The binder covers a surface of the THUMP domain of a probable tRNA sulfurtransferase from Geobacillus thermodenitrificans, made up of an N-terminal helix, the following loop, an exposed strand edge and a neighbouring basic patch. All structures and changes in binding described here are computed rather than measured.

Target sequence: EPIIDKLKTVFGIHSFSLAMKCENDLAAIKETALAAVRQLPYKGKTFKVSARRVDKQFPYRSDELNHEVGAHILRQTEDLTVNVRQPDIDVRIEVRQDGTYVTCHD

Starting 72-residue minibinder: EEFEEEFGNVRIEVKGPDTIIVRFEYDDGSEDIVLVRARDPVLVRRRIARAFANFPGVKNVTITVVPDEDDD

The predicted pose of the binder on its target:
Amino acid sequence: EPIIDKLKTVFGIHSFSLAMKCENDLAAIKETALAAVRQLPYKGKTFKVSARRVDKQFPYRSDELNHEVGAHILRQTEDLTVNVRQPDIDVRIEVRQDGTYVTCHD
Amino acid sequence: EEFEEEFGNVRIEVKGPDTIIVRFEYDDGSEDIVLVRARDPVLVRRRIARAFANFPGVKNVTITVVPDEDDD
């Protein structure tokens, strides 16, 4: 994408990733994270979920999100397993006041 | 990443990059969202704005700087 090529020229960027956005709702987060994983060649690989709550009013804590979203992904895929220490795919979730942002790091 | 700024007796500690949310709205109404991590998000926000001024196909660029917060 042209915006990605241009972003690579901007000095001072530590890293960047395309994101999928959803509402601050557990069901929406589960489905968005699943969709993000499904866009990757995930079979035969391992993953973990790394959630952060910037919006502290969200009713699920980060460890609860990790568990709930991780379990959802496991139930809805095959040939994908959990490895919290050395995952092939890190599914990152950031719950913010304006919405939840999901990125996958392969 | 931890720092070390020389300035008399002042030591400035930087804990890590902040998050910048960049929303690209295209002429056709579609969008992309990019999460950007940067140690100096105010400066980088300005550089992103300059880089995408009059960028072909992009109608609007919305840039939000969000400080990192501690985990639960």

Binder strand 4 pairs with the target backbone between H14 and A19, binder helix 1 lies against the target's helix and loop, and an acidic tail reaches the basic patch. Each design is compared with the parent sequence, the best so far, whose substitutions it inherits.

Design 1 combines I12L, at a strand 2 position without lasting target contact, and R37K. Binder R37 pairs with the backbone of target H14 and S15, close to the like charge of target R52. If both are introduced, the predicted verdict for binding is no change. K37 keeps the pairing and avoids the charge, L12 stays off the interface, and binder D68 loses its salt bridge to target R52. The pairing probably tolerates either basic side chain.

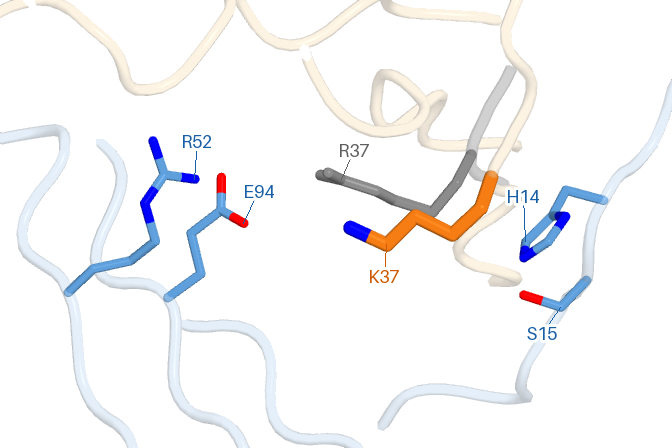
R37K beside target H14, S15, R52 and E94, with the old side chain gray, the new one orange and target residues blue. In every panel, a dashed line is a polar contact in that particular model; only those that persist from model to model count as bonds in the text.

Design 2 introduces I33W, R39F and V44T. Binder I33 lies against target A19, K21 and Y101, while R39 grazes target G12 and V44 rests on it. The computed outcome is a more stable complex, and this becomes the parent sequence. W33 keeps the same partners, F39 meets target H14, and T44 hydrogen-bonds to the target G12 backbone and touches target I13. The aromatic rings may bury more surface, but no substitution can be credited alone.

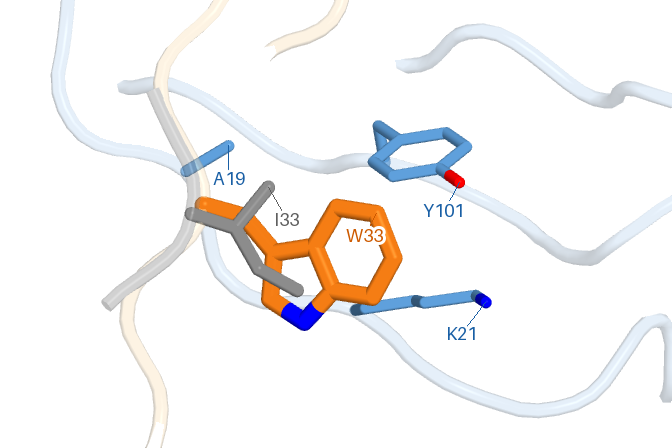
I33W with target A19, K21 and Y101.

Design 3 makes D71F in the tail, where the aspartate touches target R52, forms salt bridges with target R53 and K56, and hydrogen-bonds to target S62. Predicted binding holds. The phenylalanine only brushes target R53 and K56, suggesting that the lost polar contacts contribute little net stability.

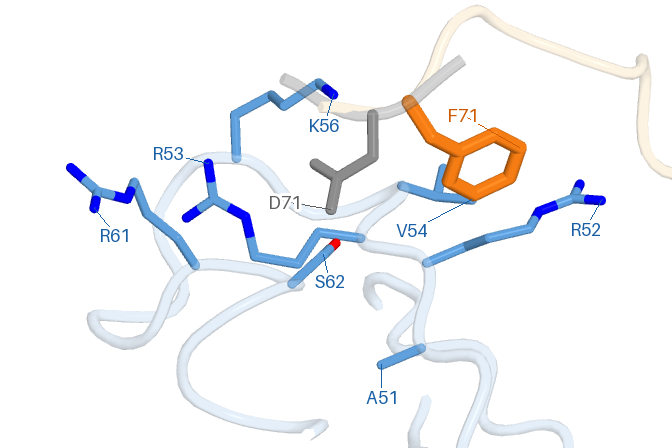
D71F with target R52, R53, K56 and S62.

Design 4 carries E13I, at a binder strand 2 position with no persistent target contact. The substitution is predicted to boost affinity and is carried forward. The isoleucine also stays off the target, but binder F39 gains a backbone hydrogen bond to target G12, as does binder P67 to target R96, while T44 loses its bond to target G12. Isoleucine favors strands, so it may act indirectly by steadying the binder's sheet.

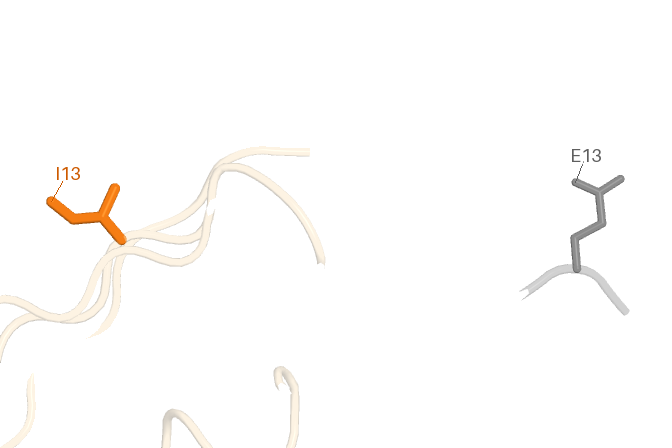
E13I, with the old binder laid onto the new pose and no target residue close enough to draw.

Design 5 makes F39H, where the phenylalanine lies along target G12, I13 and H14 and bonds to the G12 backbone. Our model estimates that binding does not change. Histidine retains only the contact with target H14, so a ring against that residue may be sufficient.

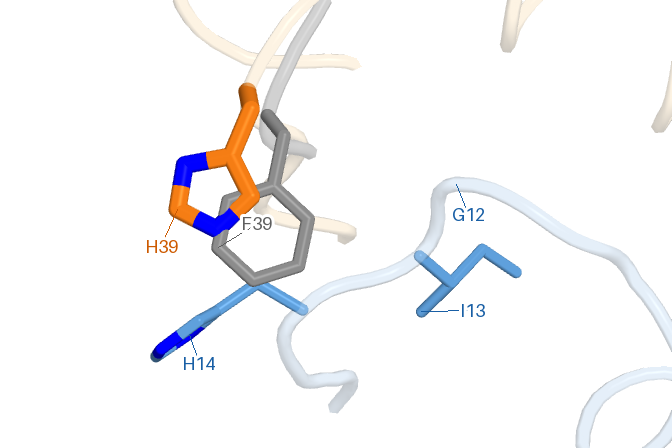
F39H with target G12, I13 and H14.

Design 6 pairs Y26M with R47E. Binder Y26 touches target I3, and R47, in helix 1, lies against target F11 and hydrogen-bonds to its backbone. The change seems to hurt predicted binding. M26 still reaches target I3, but E47 scarcely meets target V10 and F11. Glutamate cannot replace arginine as a hydrogen-bond donor, a plausible cause, although the substitutions are not separated.

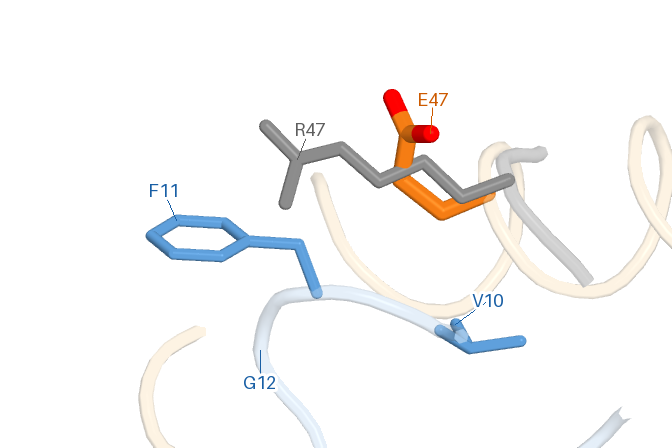
R47E with target V10, F11 and G12.

Design 7 carries D71A, removing a side chain that hydrogen-bonds to target S62. With alanine introduced, the expected verdict for binding is no change. A71 has no steady partner and binder D72 also releases target S62, so these bonds appear dispensable.

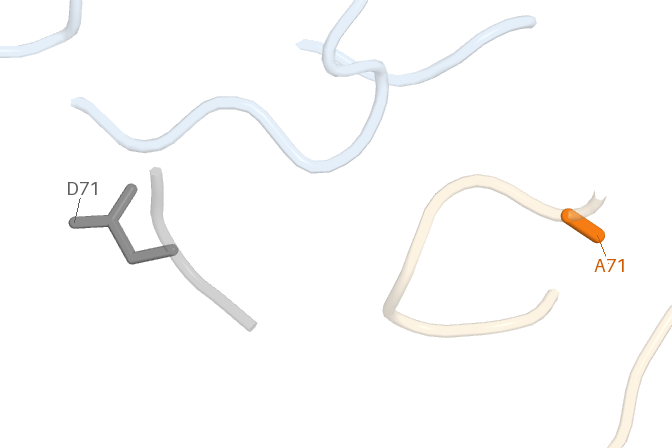
D71A, with the old binder laid onto the new pose and no target residue near enough to show.

Design 8 makes D70A at a tail residue that only skims target K56. The modelled outcome leaves the complex as stable as before. Alanine sits loosely by target R52, R53 and K56, and there is probably little interaction to lose.

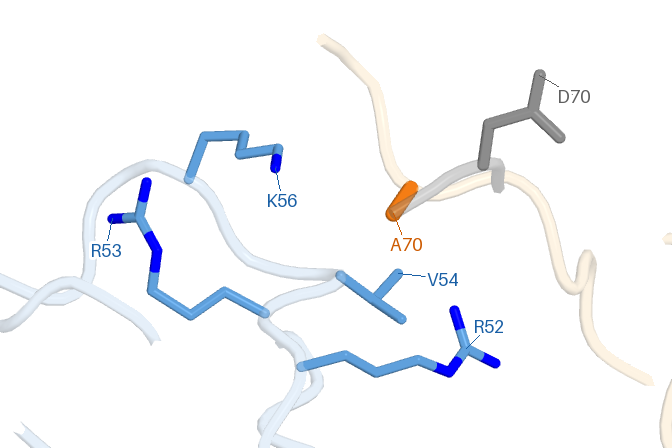
D70A near target R52, R53, V54 and K56, with the old binder laid onto the new pose.

Design 9 introduces D71L, again replacing the aspartate bonded to target S62. Computed binding holds. Leucine makes only glancing contact with target R53 and K56. Since phenylalanine, alanine and leucine are all tolerated, this position seems to occupy no defined pocket.

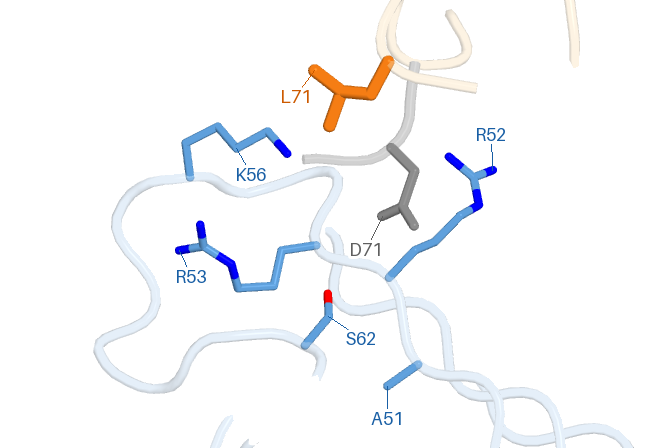
D71L with target R52, R53, K56 and S62.

Design 10 combines A38T and F55Y. Binder A38, in strand 4, lightly touches target G12, I13 and H14, and the loop residue F55 rests on target P2 and K6. The pair is predicted to compromise affinity. T38 hydrogen-bonds to the target backbone at G12 and Y55 at P2, while binder F39 loses its hold on target G12. The new hydroxyls may not repay the cost of shedding water and rearranging the loop contacts, and either could be responsible.

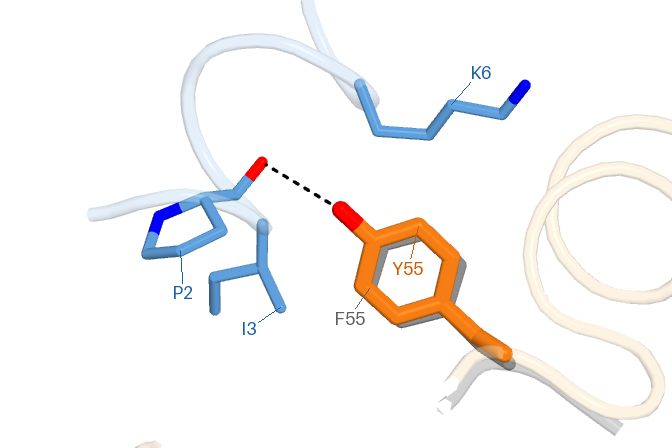
F55Y with target P2, I3 and K6.

Design 11 makes E69D, shortening a tail residue whose backbone hydrogen-bonds to target R52. The model estimates no change in binding. D69 loses that bond and merely grazes target R53, V54 and K56, consistent with a loosely held tail.

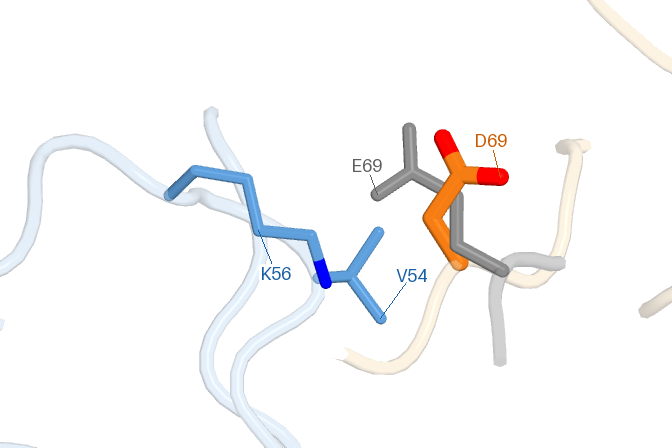
E69D with target V54 and K56.

Design 12 combines W33F, V34E and E69D. Binder W33 covers target A19, K21 and Y101, V34 sits against target L7 and F16, and the E69 backbone bonds to target R52. These changes seem to hurt modelled binding. F33 keeps its backbone bond but no longer packs against target A19, E34 trades target F16 for L18, and D69 gains a salt bridge to target K56. Because E69D alone is neutral, the likelier causes are a charge in a hydrophobic patch, the smaller ring, or both.

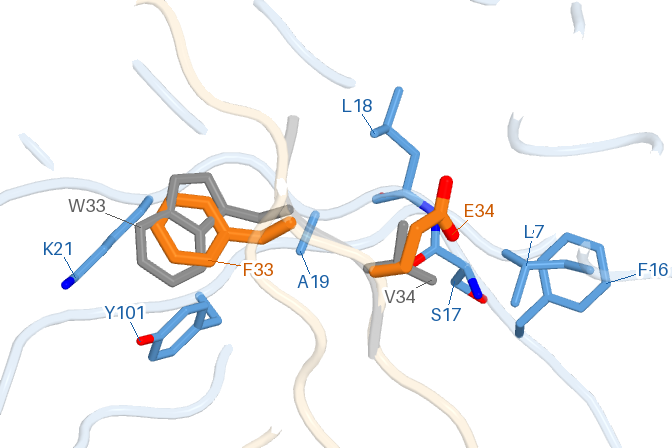
W33F and V34E with target L7, F16, L18, A19, K21 and Y101.

Design 13 carries R37K, E69M and D72N. Binder R37 pairs with target H14 and S15, E69 bonds to target R52, and D72 engages target R53 and S62. If all three are introduced, the predicted verdict for binding is no change. K37 keeps the pairing, M69 spreads across target R52, R53, V54, E94 and R96, and N72 hardly reaches the target. The new packing may offset lost tail salt bridges, or neither may matter much.

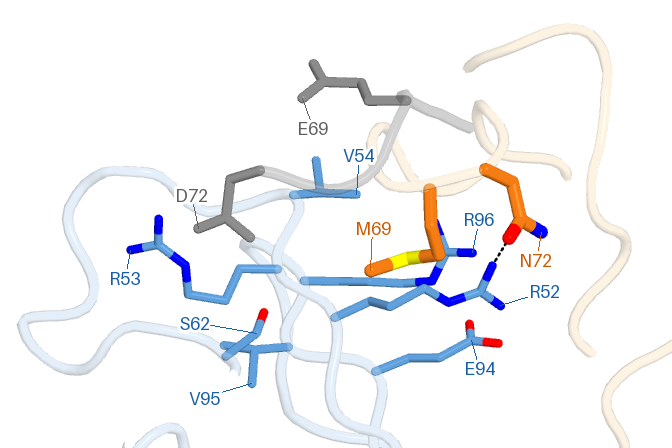
E69M and D72N with target R52, R53, V54, S62, E94 and R96.

Design 14 combines I13E, which restores glutamate at a binder position outside the interface, with R37K, opposite target H14 and S15. The computed outcome is a less stable complex. K37 stays paired and E13 makes no steady contact, but the backbone bonds from binder F39 to target G12 and from binder P67 to target R96 disappear. This mirrors design 4, and with R37K tolerated elsewhere, I13E is the probable cause.

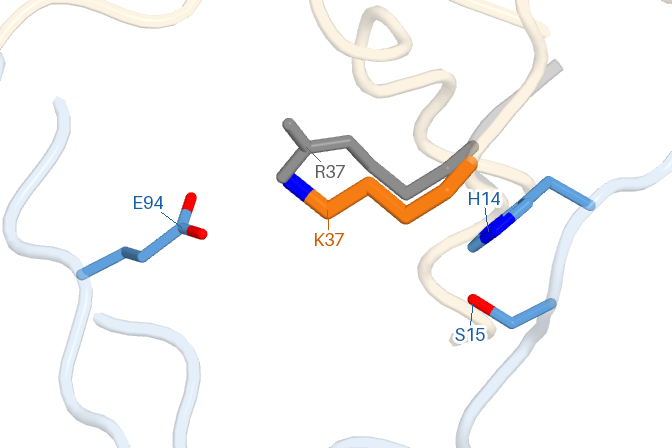
R37K with target H14, S15 and E94.

Design 15 makes R45A in helix 1 and V61A in strand 5, replacing binder residues that have no lasting target contact. Predicted binding improves, and both enter the parent sequence. Neither alanine engages the target, although binder T44 now rests on target I13. The contacts do not readily explain the gain.

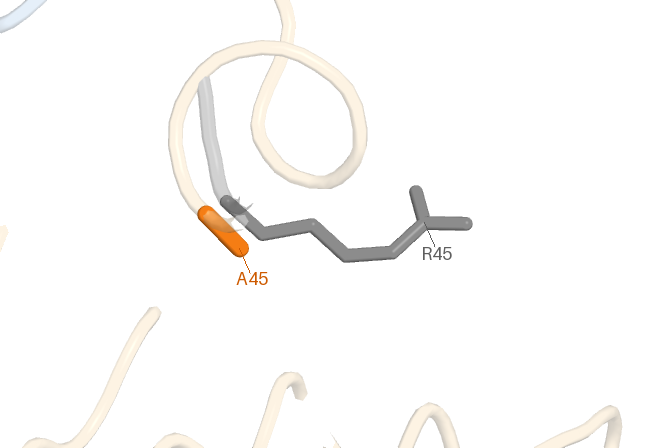
R45A, with no target residue close enough to draw.

Design 16 introduces V36W in strand 4, where valine fits against target I13 and F16. The substitution is predicted to compromise affinity severely. Tryptophan reaches target L7, F11, S15 and F16 and hydrogen-bonds to the S15 backbone, but binder R37 loses its pairing with target H14 and S15. The bulky ring probably wedges the strands apart, a cost that its added contacts cannot recover.

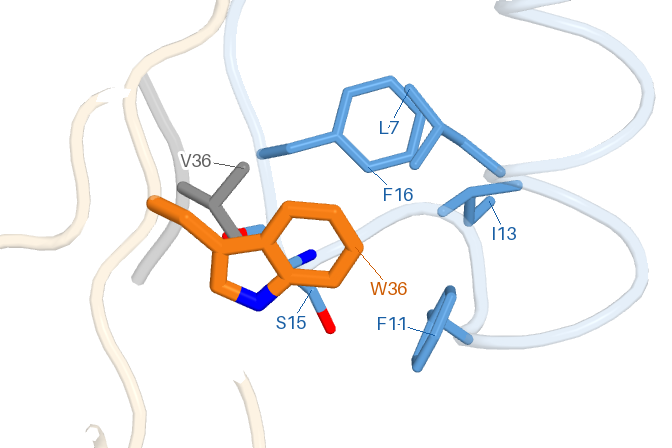
V36W with target L7, F11, I13, S15 and F16.

Design 17 pairs D32T with A51M, at binder positions that touch target L18 and K6, respectively. Our model estimates that binding is unchanged. T32 draws away from target L18, while M51 keeps target K6 and extends to V10. The effects may cancel, or both may be small.

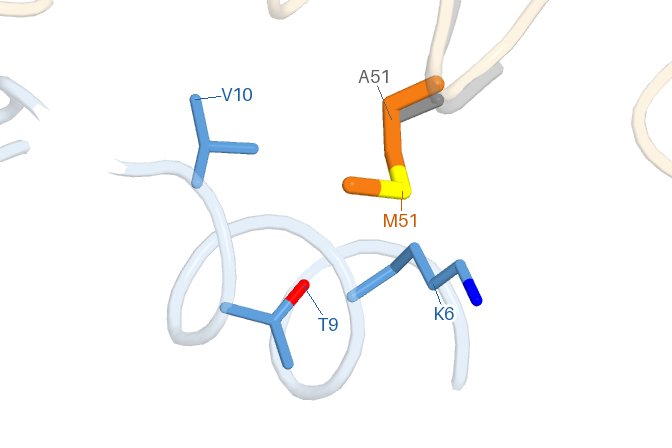
A51M with target K6, T9 and V10.

Design 18 combines W33V, L35I and F39P. Binder W33 covers target A19, K21 and Y101, L35 pairs with target S17 and touches Y101, and F39 bonds to target G12 and lies against H14. The combination seems to hurt predicted binding. V33 and I35 remain paired, but V33 loses target K21 and P39 only skims target G12 and H14. Proline lacks a backbone amide hydrogen and both aromatic side chains are gone, either of which could explain the decline.

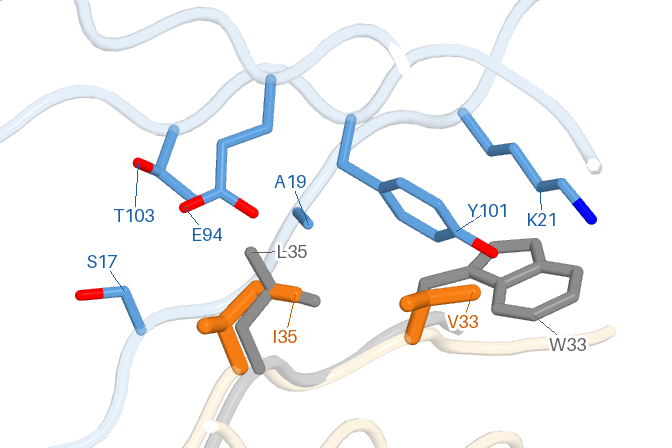
L35I and W33V with target S17, A19, K21, Y101 and T103.

The best sequence overall is design 15, which carries E13I, I33W, R39F, V44T, R45A and V61A. It is predicted to bind far better than the starting binder, and its interface is modelled with confidence.

Final sequence: EEFEEEFGNVRIIVKGPDTIIVRFEYDDGSEDWVLVRAFDPVLTARRIARAFANFPGVKNATITVVPDEDDD

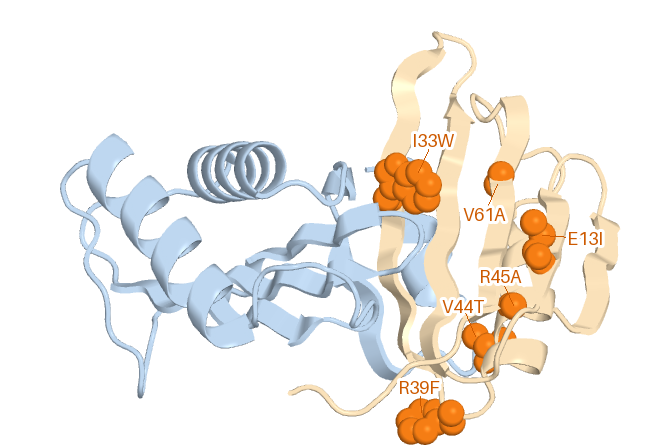
The final complex, with the target pale blue, the binder pale orange and side chains that differ from the start as orange spheres.

For this target, the predictions favor a strand that pairs through binder positions 33, 35 and 37 with target A19, S17, S15 and H14, extended by a backbone bond from position 39 to target G12. They favor compact hydrophobic side chains at binder positions 34 and 36, facing target L7, I13 and F16, tryptophan at 33 over target K21 and Y101, and a ring at 39 against target H14. Arginine at binder position 47 suits target F11, while binder F24, Y26, F52 and F55 cover the target helix. Several of these preferences rest on combined substitutions, and F24 and F52 are untested. Away from the interface, isoleucine is favored over glutamate at binder position 13, as is the alanine pair at 45 and 61.

The predictions argue most strongly against bulk at binder position 36 and, less separably, against glutamate at 34 or 47, proline at 39, smaller residues at 33, and added hydroxyls at 38 and 55. The acidic tail accepts varied side chains with no predicted gain, so preserving the strand pairing and its hydrophobic surroundings appears more valuable than adjusting contacts at the basic patch.